Tuning a nanobody against a PqqD family protein

The surface this binder covers, on a PqqD family protein from Nocardiopsaceae, consists of a few beta strands, their adjoining loops and a helical patch beside them. The binder is a nanobody of 122 residues. Every structure and binding outcome here comes from a prediction model, with nothing measured.

Target: MVKLKSTVKISANEEGALLLDTKRGTYWHLNAVGIRLAEALDVERSVDELVLTVTTDFDVPPDVARRDVRKLLRDMKKARLVEGRIA

Starting nanobody: QVQLQESGGGLVQAGGSLRLSCAAAGRTSSIDAVGWFRQAPGKEREFVGTMSWGDGSTYYADSVKGRFIISRDNAKNTVYLQMNSLKPEDTAVYYCAAAEPAGLYMFRFPYWGQGTQVTVSS

A model of the two together, with the target as the first chain:
């Protein structure tokens, strides 16, 4: 299960989103898929839940969605934006 | 390597307008977005707005939405911030920054200009 760290804030509207790491003072820009997944990570989510979000919202094959979700979570963890374990 | 240079800052009265420029040089083909940020004395740097390099879509902080407009001159590799209906609380050093990919769906801002001062008098 993975979620955004409590020190990470989402600034989002219908036009786009930024993540602000309030602990480190860094900004991260997200594309449409990244925005949708970051919004879902406001609470704990499994990889399977995130894959369902991507396949439902972006018309992506499930195996591609799973690979991309896992990659995004690894990138976010390297950037110290999320906490939890990636399955 | 991307180099950014802001210009166009100055003194303006409340209710006035000012246009900032951000000239980009170097390896500009690697830019995915340009963002405007500002920092008032004694405060944390804050986000103002961004423009995607690809489709030109824009995103603004709520505090400036409807008053500030980002535009681009593709021929000059220059991004503009048109600031209208300025308020004293808009007083800050304004920075432009350029984004590069930092993952599959993520972008980081590694390139920053030196900043230009905007002062709005009441």
């Amino acid at each position: 299960m993975v979620k955004l760290k409590s020190t990470v804030k989402i600034s989002a509207n219908e036009e786009g989103a930024l993540l602000l790491d309030t602990k480190r003072g860094t900004y991260w820009h997200l594309n449409a898929v990244g925005i949708r997944l970051a919004e879902a990570l406001d609470v704990e989510r499994s990889v399977d839940e995130l894959v369902l979000t991507v396949t439902t919202d972006f018309d992506v094959p499930p195996d591609v969605a799973r690979r991309d979700v896992r990659k995004l979570l690894r990138d976010m963890k390297k950037a110290r934006l999320v906490e939890g374990r990636i399955a | 390597q991307v180099q950014l240079q802001e210009s166009g800052g100055g003194l303006v009265q409340a209710g006035g307008s000012l246009r900032l420029s951000c000239a980009a040089a170097g390896r500009t083909s690697s830019i995915d977005a340009v963002g405007w940020f500002r920092q008032a004395p004694g405060k944390e740097r804050e986000f103002v707005g961004t423009m995607s390099w690809g489709d030109g879509s824009t995103y603004y902080a709520d505090s400036v939405k409807g008053r500030f407009i980002i535009s681009r001159d593709n021929a000059k590799n220059t991004v503009y911030l048109q600031m209208n209906s300025l308020k004293p609380e808009d007083t800050a050093v304004y920075y432009c920054a350029a984004a590069e990919p930092a993952g599959l769906y993520m972008f980081r801002f590694p390139y920053w200009g030196q900043g230009t001062q905007v002062t709005v008098s009441s």

Numbering runs sequentially along each chain, not by an antibody scheme. Mutations are always in the binder, and each candidate is compared with the template, the best design up to that point.

Carrying Tyr59 to Asn and Phe109 to Thr, the first candidate is probably a weaker binder than the starting design. Tyr59, in CDR2, hydrogen bonds to the target's Ser11 and Ala12 and lies along its Asn13 and Glu15 to Leu18. Phe109, in CDR3, rests against target Tyr27 and His29. The model cannot place the mutant reliably. Exchanging two rings for small polar groups plausibly costs buried surface, though the blame cannot be divided.

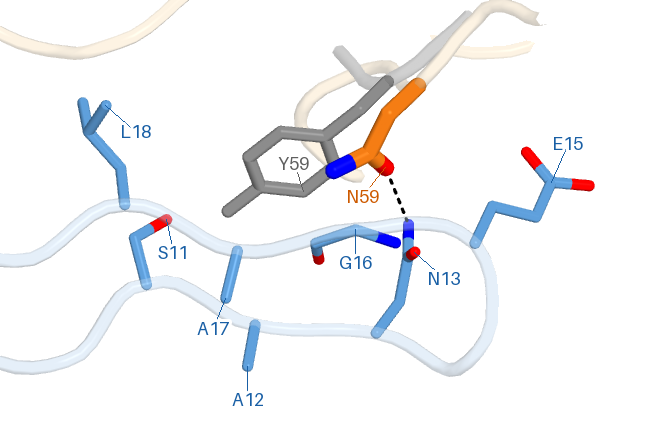
Tyr59 to Asn by target Ser11 to Asn13 and Glu15 to Leu18, with the old side chain gray, the new one orange and target residues blue. Each close-up shows one of several predicted models, with close polar atoms joined by dashes; some don't hold up in repeat predictions, and the text doesn't count them.

Per the model, binding moves downward after Tyr105 to Ile and Arg108 to Lys, both in CDR3. Tyr105 shares a backbone hydrogen bond with target Asn31, nestles against helical Val33 and Leu72, and hydrogen bonds to Asp68. Arg108 leans on target Trp28. No dependable pose emerges. Ile lacks tyrosine's reach and hydroxyl, making it the likelier culprit, but Lys may contribute.

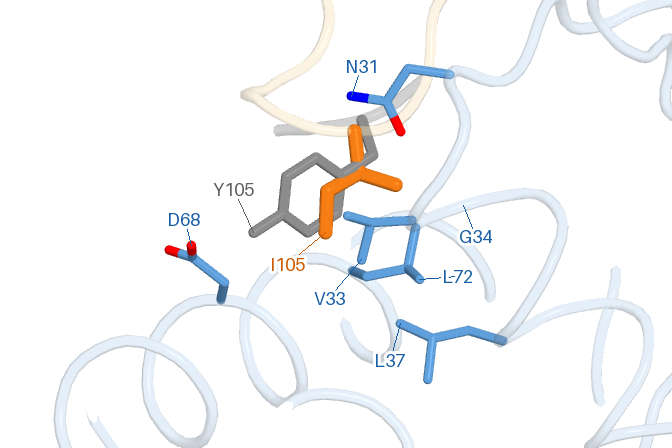
Tyr105 to Ile among target Asn31, Val33, Asp68 and Leu72.

Ala102 to Met with Phe107 to Ile probably lowers affinity. In the template's CDR3, Ala102 touches target Trp28, while Phe107 pairs its backbone with target His29 and lies against that residue. The mutant's placement is uncertain, so losing the flat ring and adding bulk at 102 both remain possible causes.

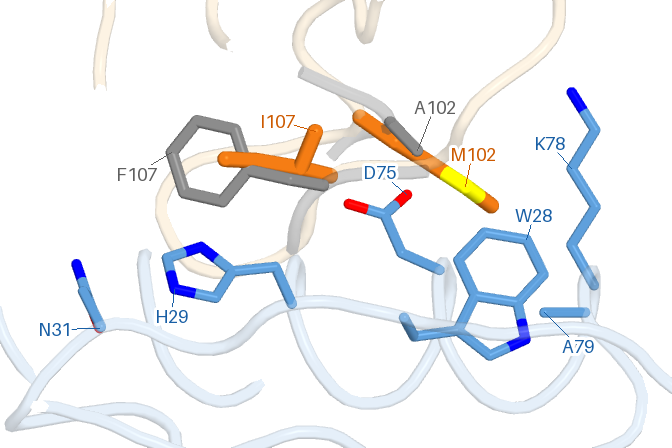
Phe107 to Ile and Ala102 to Met near target Trp28, His29 and Asn31.

Thr58 to Tyr in CDR2, together with Phe107 to Tyr, is predicted to favor binding. Tyr107 keeps the backbone pairing and packing with target His29, and position 58 only grazes target Glu15 before and after. Elsewhere, binder Lys65 gains a salt bridge to Glu15. That may help, but neither mutation can be credited alone. Both carry forward in the new template.

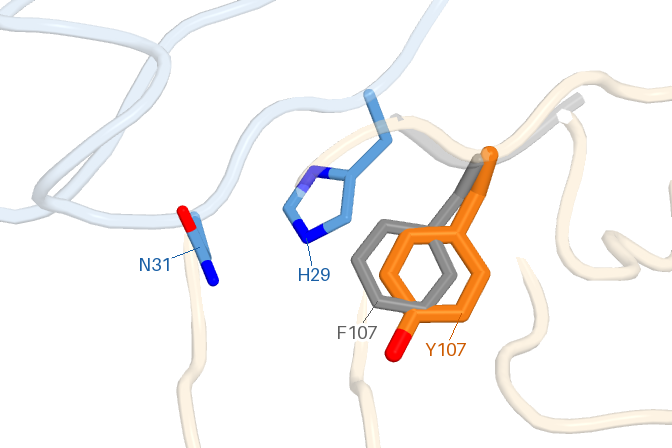
Phe107 to Tyr beside target His29 and Asn31.

With Gly103 to Ser and Phe109 to Thr, the binder is probably much weaker than the template. Gly103, in CDR3, only brushes target Asp75, and Phe109 covers target Tyr27 and His29. No trustworthy pose results. Thr109 has now featured in two losses, which casts suspicion on it, although the loop may also need glycine's flexibility.

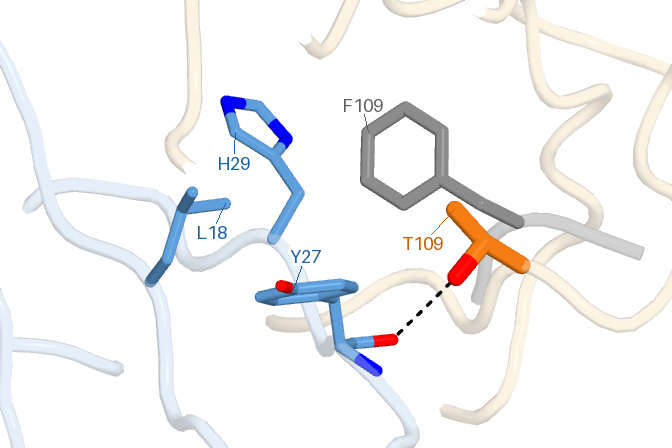
Phe109 to Thr near target Leu18, Tyr27 and His29.

After Tyr105 to Arg alone, modelled binding moves sharply downward. The tyrosine fits against target Asn31, Val33, Gly34 and Leu72 and hydrogen bonds to Asp68, whereas the arginine version has no reliable placement. Arg might look like a good partner for Asp68, but this partly greasy site seems to prefer a rigid ring with a polar tip to a flexible, charged chain.

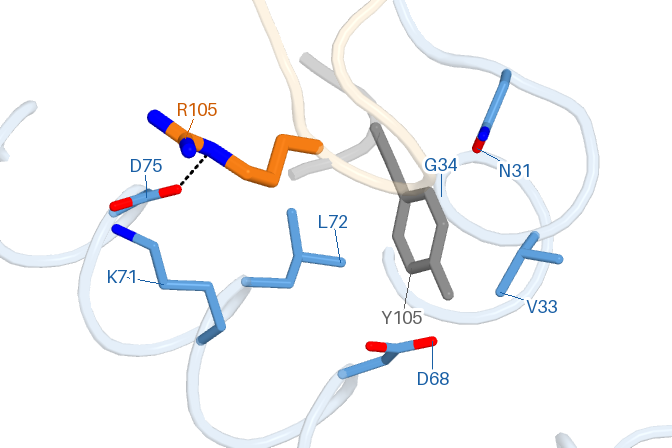
Tyr105 to Arg among target Asn31, Val33, Gly34, Asp68 and Leu72.

Per the model, Met106 to Arg with Tyr107 to Phe probably lowers affinity a great deal. Met106, in CDR3, sits among target Trp28, Leu30, Leu72, Asp75 and Met76, a mostly hydrophobic pocket between strand and helix. The mutant cannot be docked with confidence. Phe107 already paired with target His29 in the starting design, so forcing a charge into the pocket is the likelier cause.

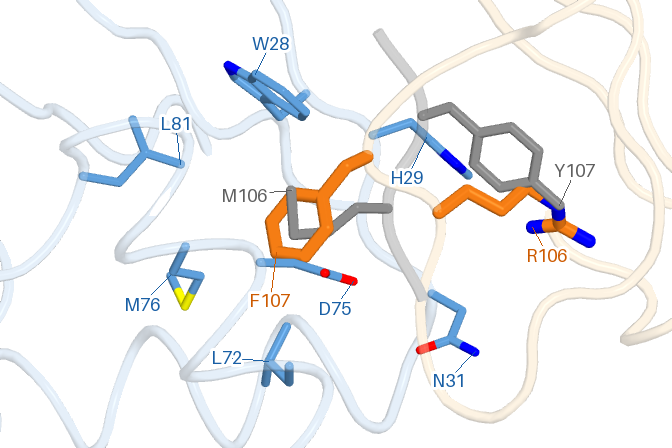
Met106 to Arg and Tyr107 to Phe near target Trp28, His29, Leu72 and Met76.

Leu104 to Phe, in CDR3, is expected to disfavor binding. Like Leu, Phe lies against the target's helical Asp68 and Lys71 and keeps a backbone hydrogen bond to Asp75. Binder Tyr59 gains a hydrogen bond to target Gly16, but Tyr105 loses touch with target Gly34. The larger ring may nudge its important neighbor, though the contacts change little.

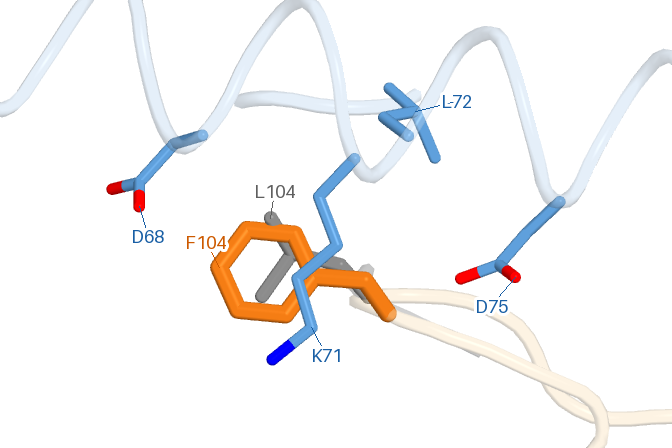
Leu104 to Phe against target Asp68, Lys71, Leu72 and Asp75.

Carrying Ala33 to Ile in CDR1, the binder is probably much stronger than the template. Ala makes no consistent contact, whereas Ile reaches target His29, plausibly filling empty space beside its ring. Binder Tyr58 also settles against target Glu15, while binder Asp62 gives up a hydrogen bond to target Asn13. Ile33 joins the template.

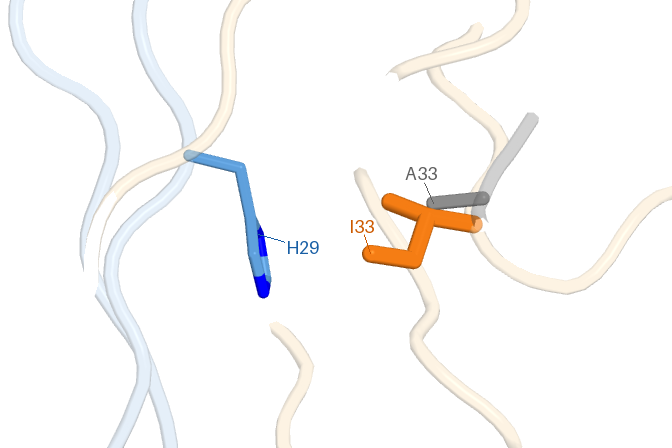
Ala33 to Ile next to target His29.

Predicted binding moves neither up nor down after Ala102 to Leu. Leu keeps the contact with target Trp28 and extends to Asp75. However, binder Leu104 leaves target Lys71 and shifts its backbone hydrogen bond from Asp75 to Asn31, and Tyr105 trades packing on target Asn31 for Leu37. Gains and losses seem to cancel, and the template keeps Ala102.

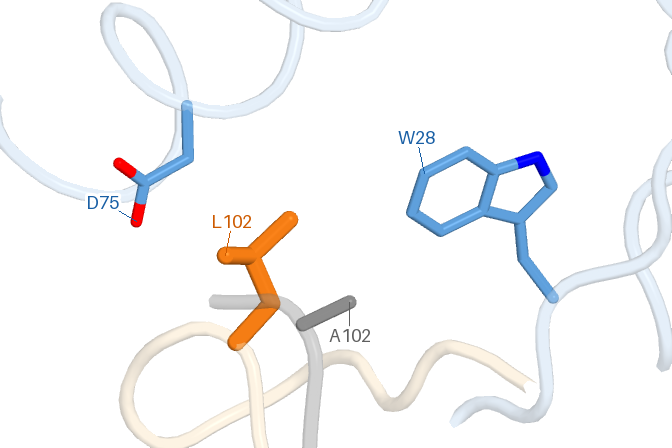
Ala102 to Leu by target Trp28 and Asp75.

Per the model, Tyr59 to Phe with Tyr105 to Val probably lowers affinity. Phe59 stays on the target's strands but slides from Ser11 and Ala12 toward Glu15, Ala17 and Leu18. Val105 still touches target Leu72 and makes a backbone hydrogen bond to Asp75, but loses Asn31, Val33, Gly34 and Asp68. That shrunken footprint looks like the larger cost, consistent with the earlier replacements at 105.

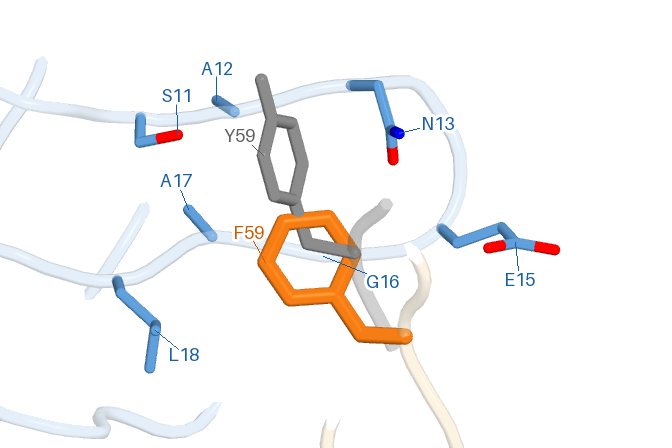
Tyr59 to Phe along target Ser11 to Asn13 and Glu15 to Leu18.

Tyr59 to Val with Arg108 to Val has a neutral predicted influence on binding. Val59 touches only target Gly16 and Ala17, Val108 still meets target Trp28, and binder Phe109 gains a backbone pairing with target Tyr27. Apparently neither the ring at 59 nor the charge at 108 is indispensable, though one change could be offsetting the other. The template stays as it is.

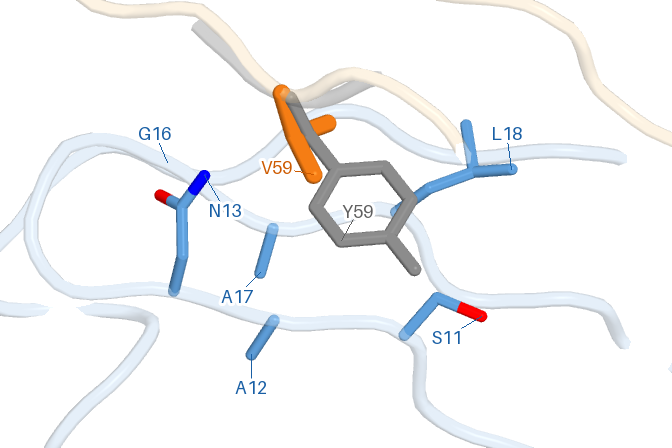
Tyr59 to Val near target Ser11 to Asn13 and Gly16 to Leu18.

With Ser52 to Gly and Leu104 to Arg, the binder is probably weaker than the template. Ser52, in CDR2, grazes target His29, and Gly has no lasting contact. Arg104 gives up leucine's packing on target Asp68 and Lys71 and the backbone bond to Asp75, merely skimming Asn31 and Asp75. Nearby acids evidently do not guarantee a salt bridge. New hydrogen bonds from binder residues 59, 60 and 62 do not appear to compensate.

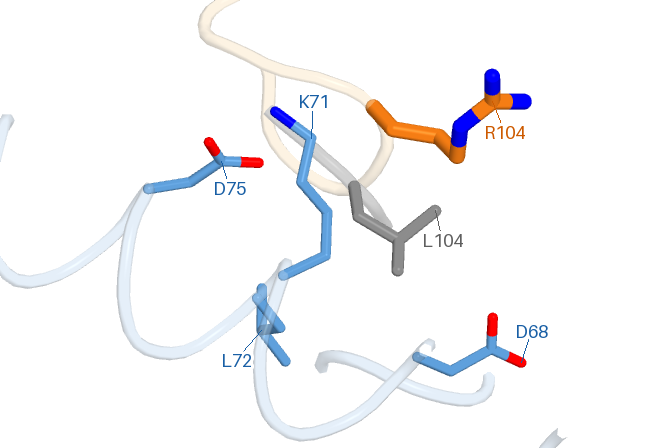
Leu104 to Arg by target Asp68, Lys71, Leu72 and Asp75.

Per the model, binding moves downward after Ala102 to Ile and Arg108 to Phe. Both still touch target Trp28, with Ile adding Asp75 and Phe adding Thr26. Binder Leu104 shifts as it did with Leu102, and this time Ile33 also loses target His29. Extra bulk around Trp28 may displace better contacts elsewhere.

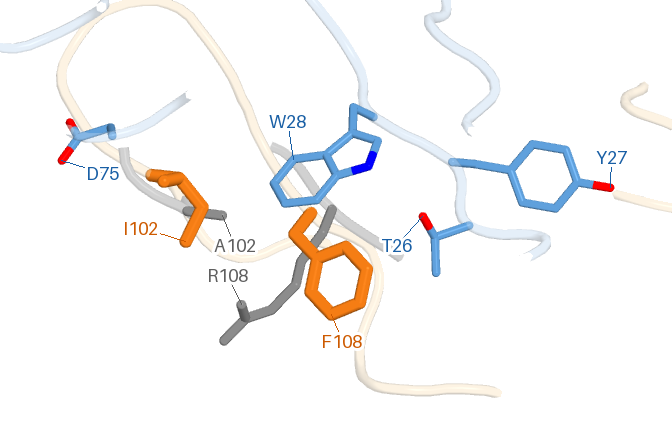
Arg108 to Phe and Ala102 to Ile around target Thr26, Tyr27, Trp28 and Asp75.

Leu104 to Trp probably lowers affinity substantially. Trp keeps target Lys71 and the backbone bond to Asp75 but loses Asp68. That modest change does not explain so large a drop. Still, the order of Leu, then Phe, then Trp suggests that this spot on the helix suits bigger rings progressively less.

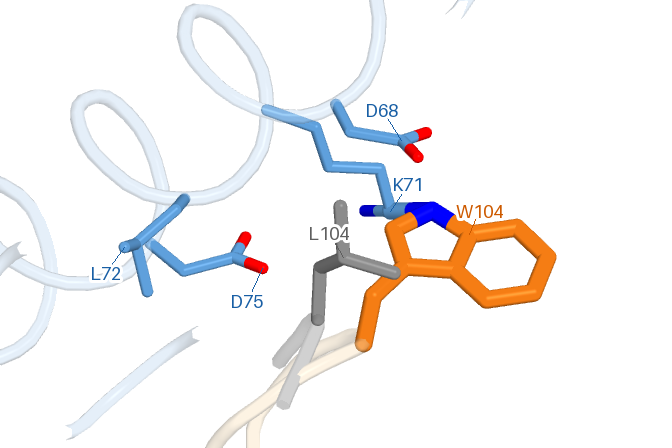
Leu104 to Trp against target Asp68, Lys71, Leu72 and Asp75.

Ser52 to Arg with Tyr59 to Glu is predicted to disfavor binding strongly. Arg52 finds no stable partner. Glu59 leaves the tyrosine's site at target Ser11 to Asn13, hydrogen bonds to His29 and sits against Glu15, where like charges may repel. In the framework, binder Phe37 loses its packing on target Tyr27 and Arg45 its hydrogen bond there, suggesting that the whole nanobody shifts.

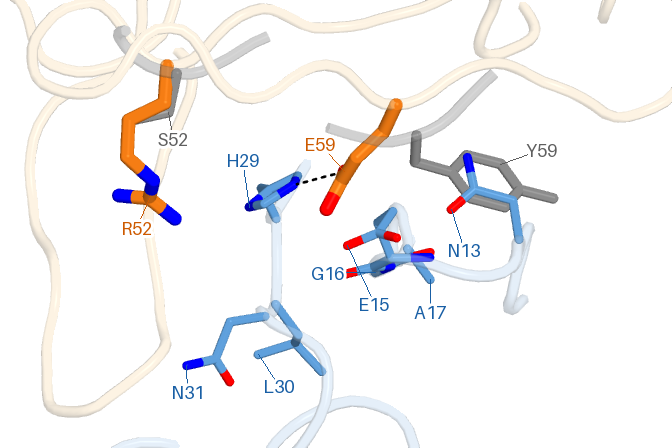
Tyr59 to Glu and Ser52 to Arg near target Glu15, Gly16 and His29, with the old binder laid onto the new pose.

Carrying Phe109 to Val, the binder is probably weaker than the template. Val keeps target Tyr27 and His29, adds Trp28 and pairs its backbone with Tyr27. Yet binder Arg45 and Ser57 lose hydrogen bonds to target Tyr27 and His29, respectively, and Tyr58 leaves Glu15. Taken with the Thr candidates, this suggests that a full ring at 109 helps seat the binder.

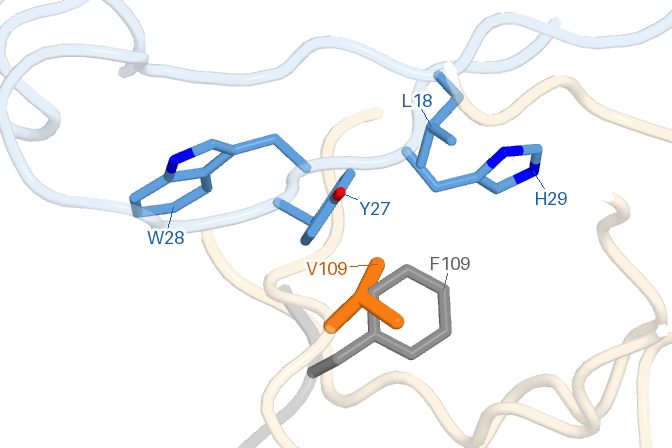
Phe109 to Val near target Leu18, Tyr27, Trp28 and His29.

Per the model, binding moves sharply upward after Pro110 to Ala in CDR3. Neither residue makes a persistent contact, so the effect looks indirect. Neighboring Phe109 gains the backbone pairing with target Tyr27 while keeping its ring, and binder Asp55 replaces Ser57 in hydrogen bonding to target His29. Removing proline's constraint may let the loop lie better along the strand. Ala110 is kept.

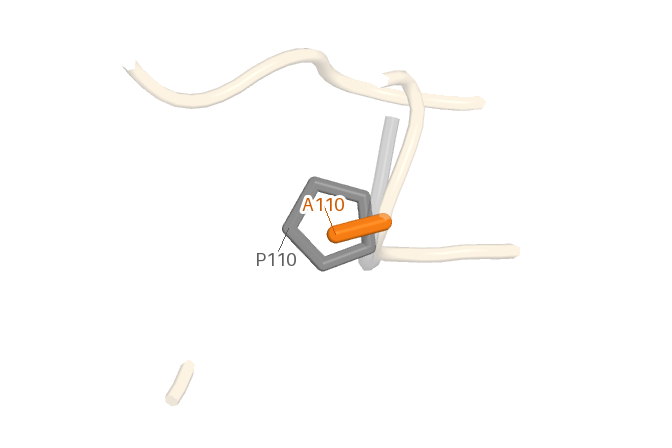
Pro110 to Ala, with no target residue close enough to be drawn.

That candidate is the best overall, combining Ala33 to Ile, Thr58 to Tyr, Phe107 to Tyr and Pro110 to Ala. It is predicted to bind far better than the starting design, with a confidently modelled interface.

Final nanobody: QVQLQESGGGLVQAGGSLRLSCAAAGRTSSIDIVGWFRQAPGKEREFVGTMSWGDGSYYYADSVKGRFIISRDNAKNTVYLQMNSLKPEDTAVYYCAAAEPAGLYMYRFAYWGQGTQVTVSS

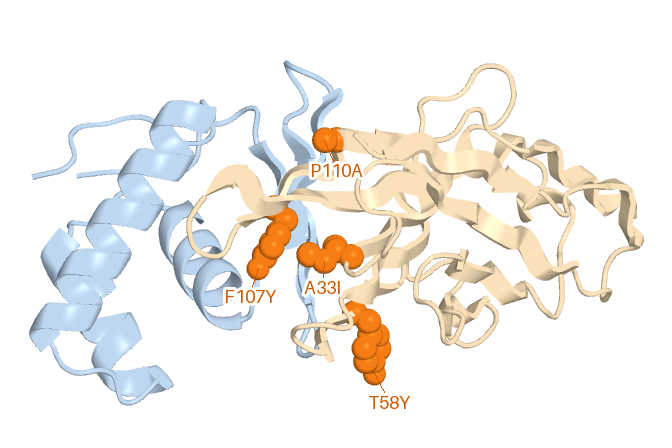
The final complex, with the target pale blue, the binder pale orange and side chains that differ from the start as orange spheres.

For this target, the predictions favor a CDR3 whose backbone pairs with target Tyr27, His29 and Asn31 through binder positions 109, 107 and 105. The side chains that suit it are Phe at 109, an aromatic at 107, and Tyr at 105 to reach Val33, Leu72 and Asp68. Hydrophobic Met106 fills the pocket by target Trp28, Leu72 and Met76, and a medium aliphatic, Leu104, fits the helix surface. Away from CDR3, the model likes Ile33 against target His29 and Tyr58 and Tyr59 along the Ser11 to Gly16 stretch, with framework Phe37, Phe47 and Trp112 covering target Tyr27 and Leu18. Positions 59 and 108 show some latitude.

The predictions argue against large rings at 104, small side chains at 105 or 109, and proline at 110, and extra bulk at 102 brings no gain. They also discourage Arg at 105 and, on evidence from paired mutations only, new charges at 52, 59, 104 and 106.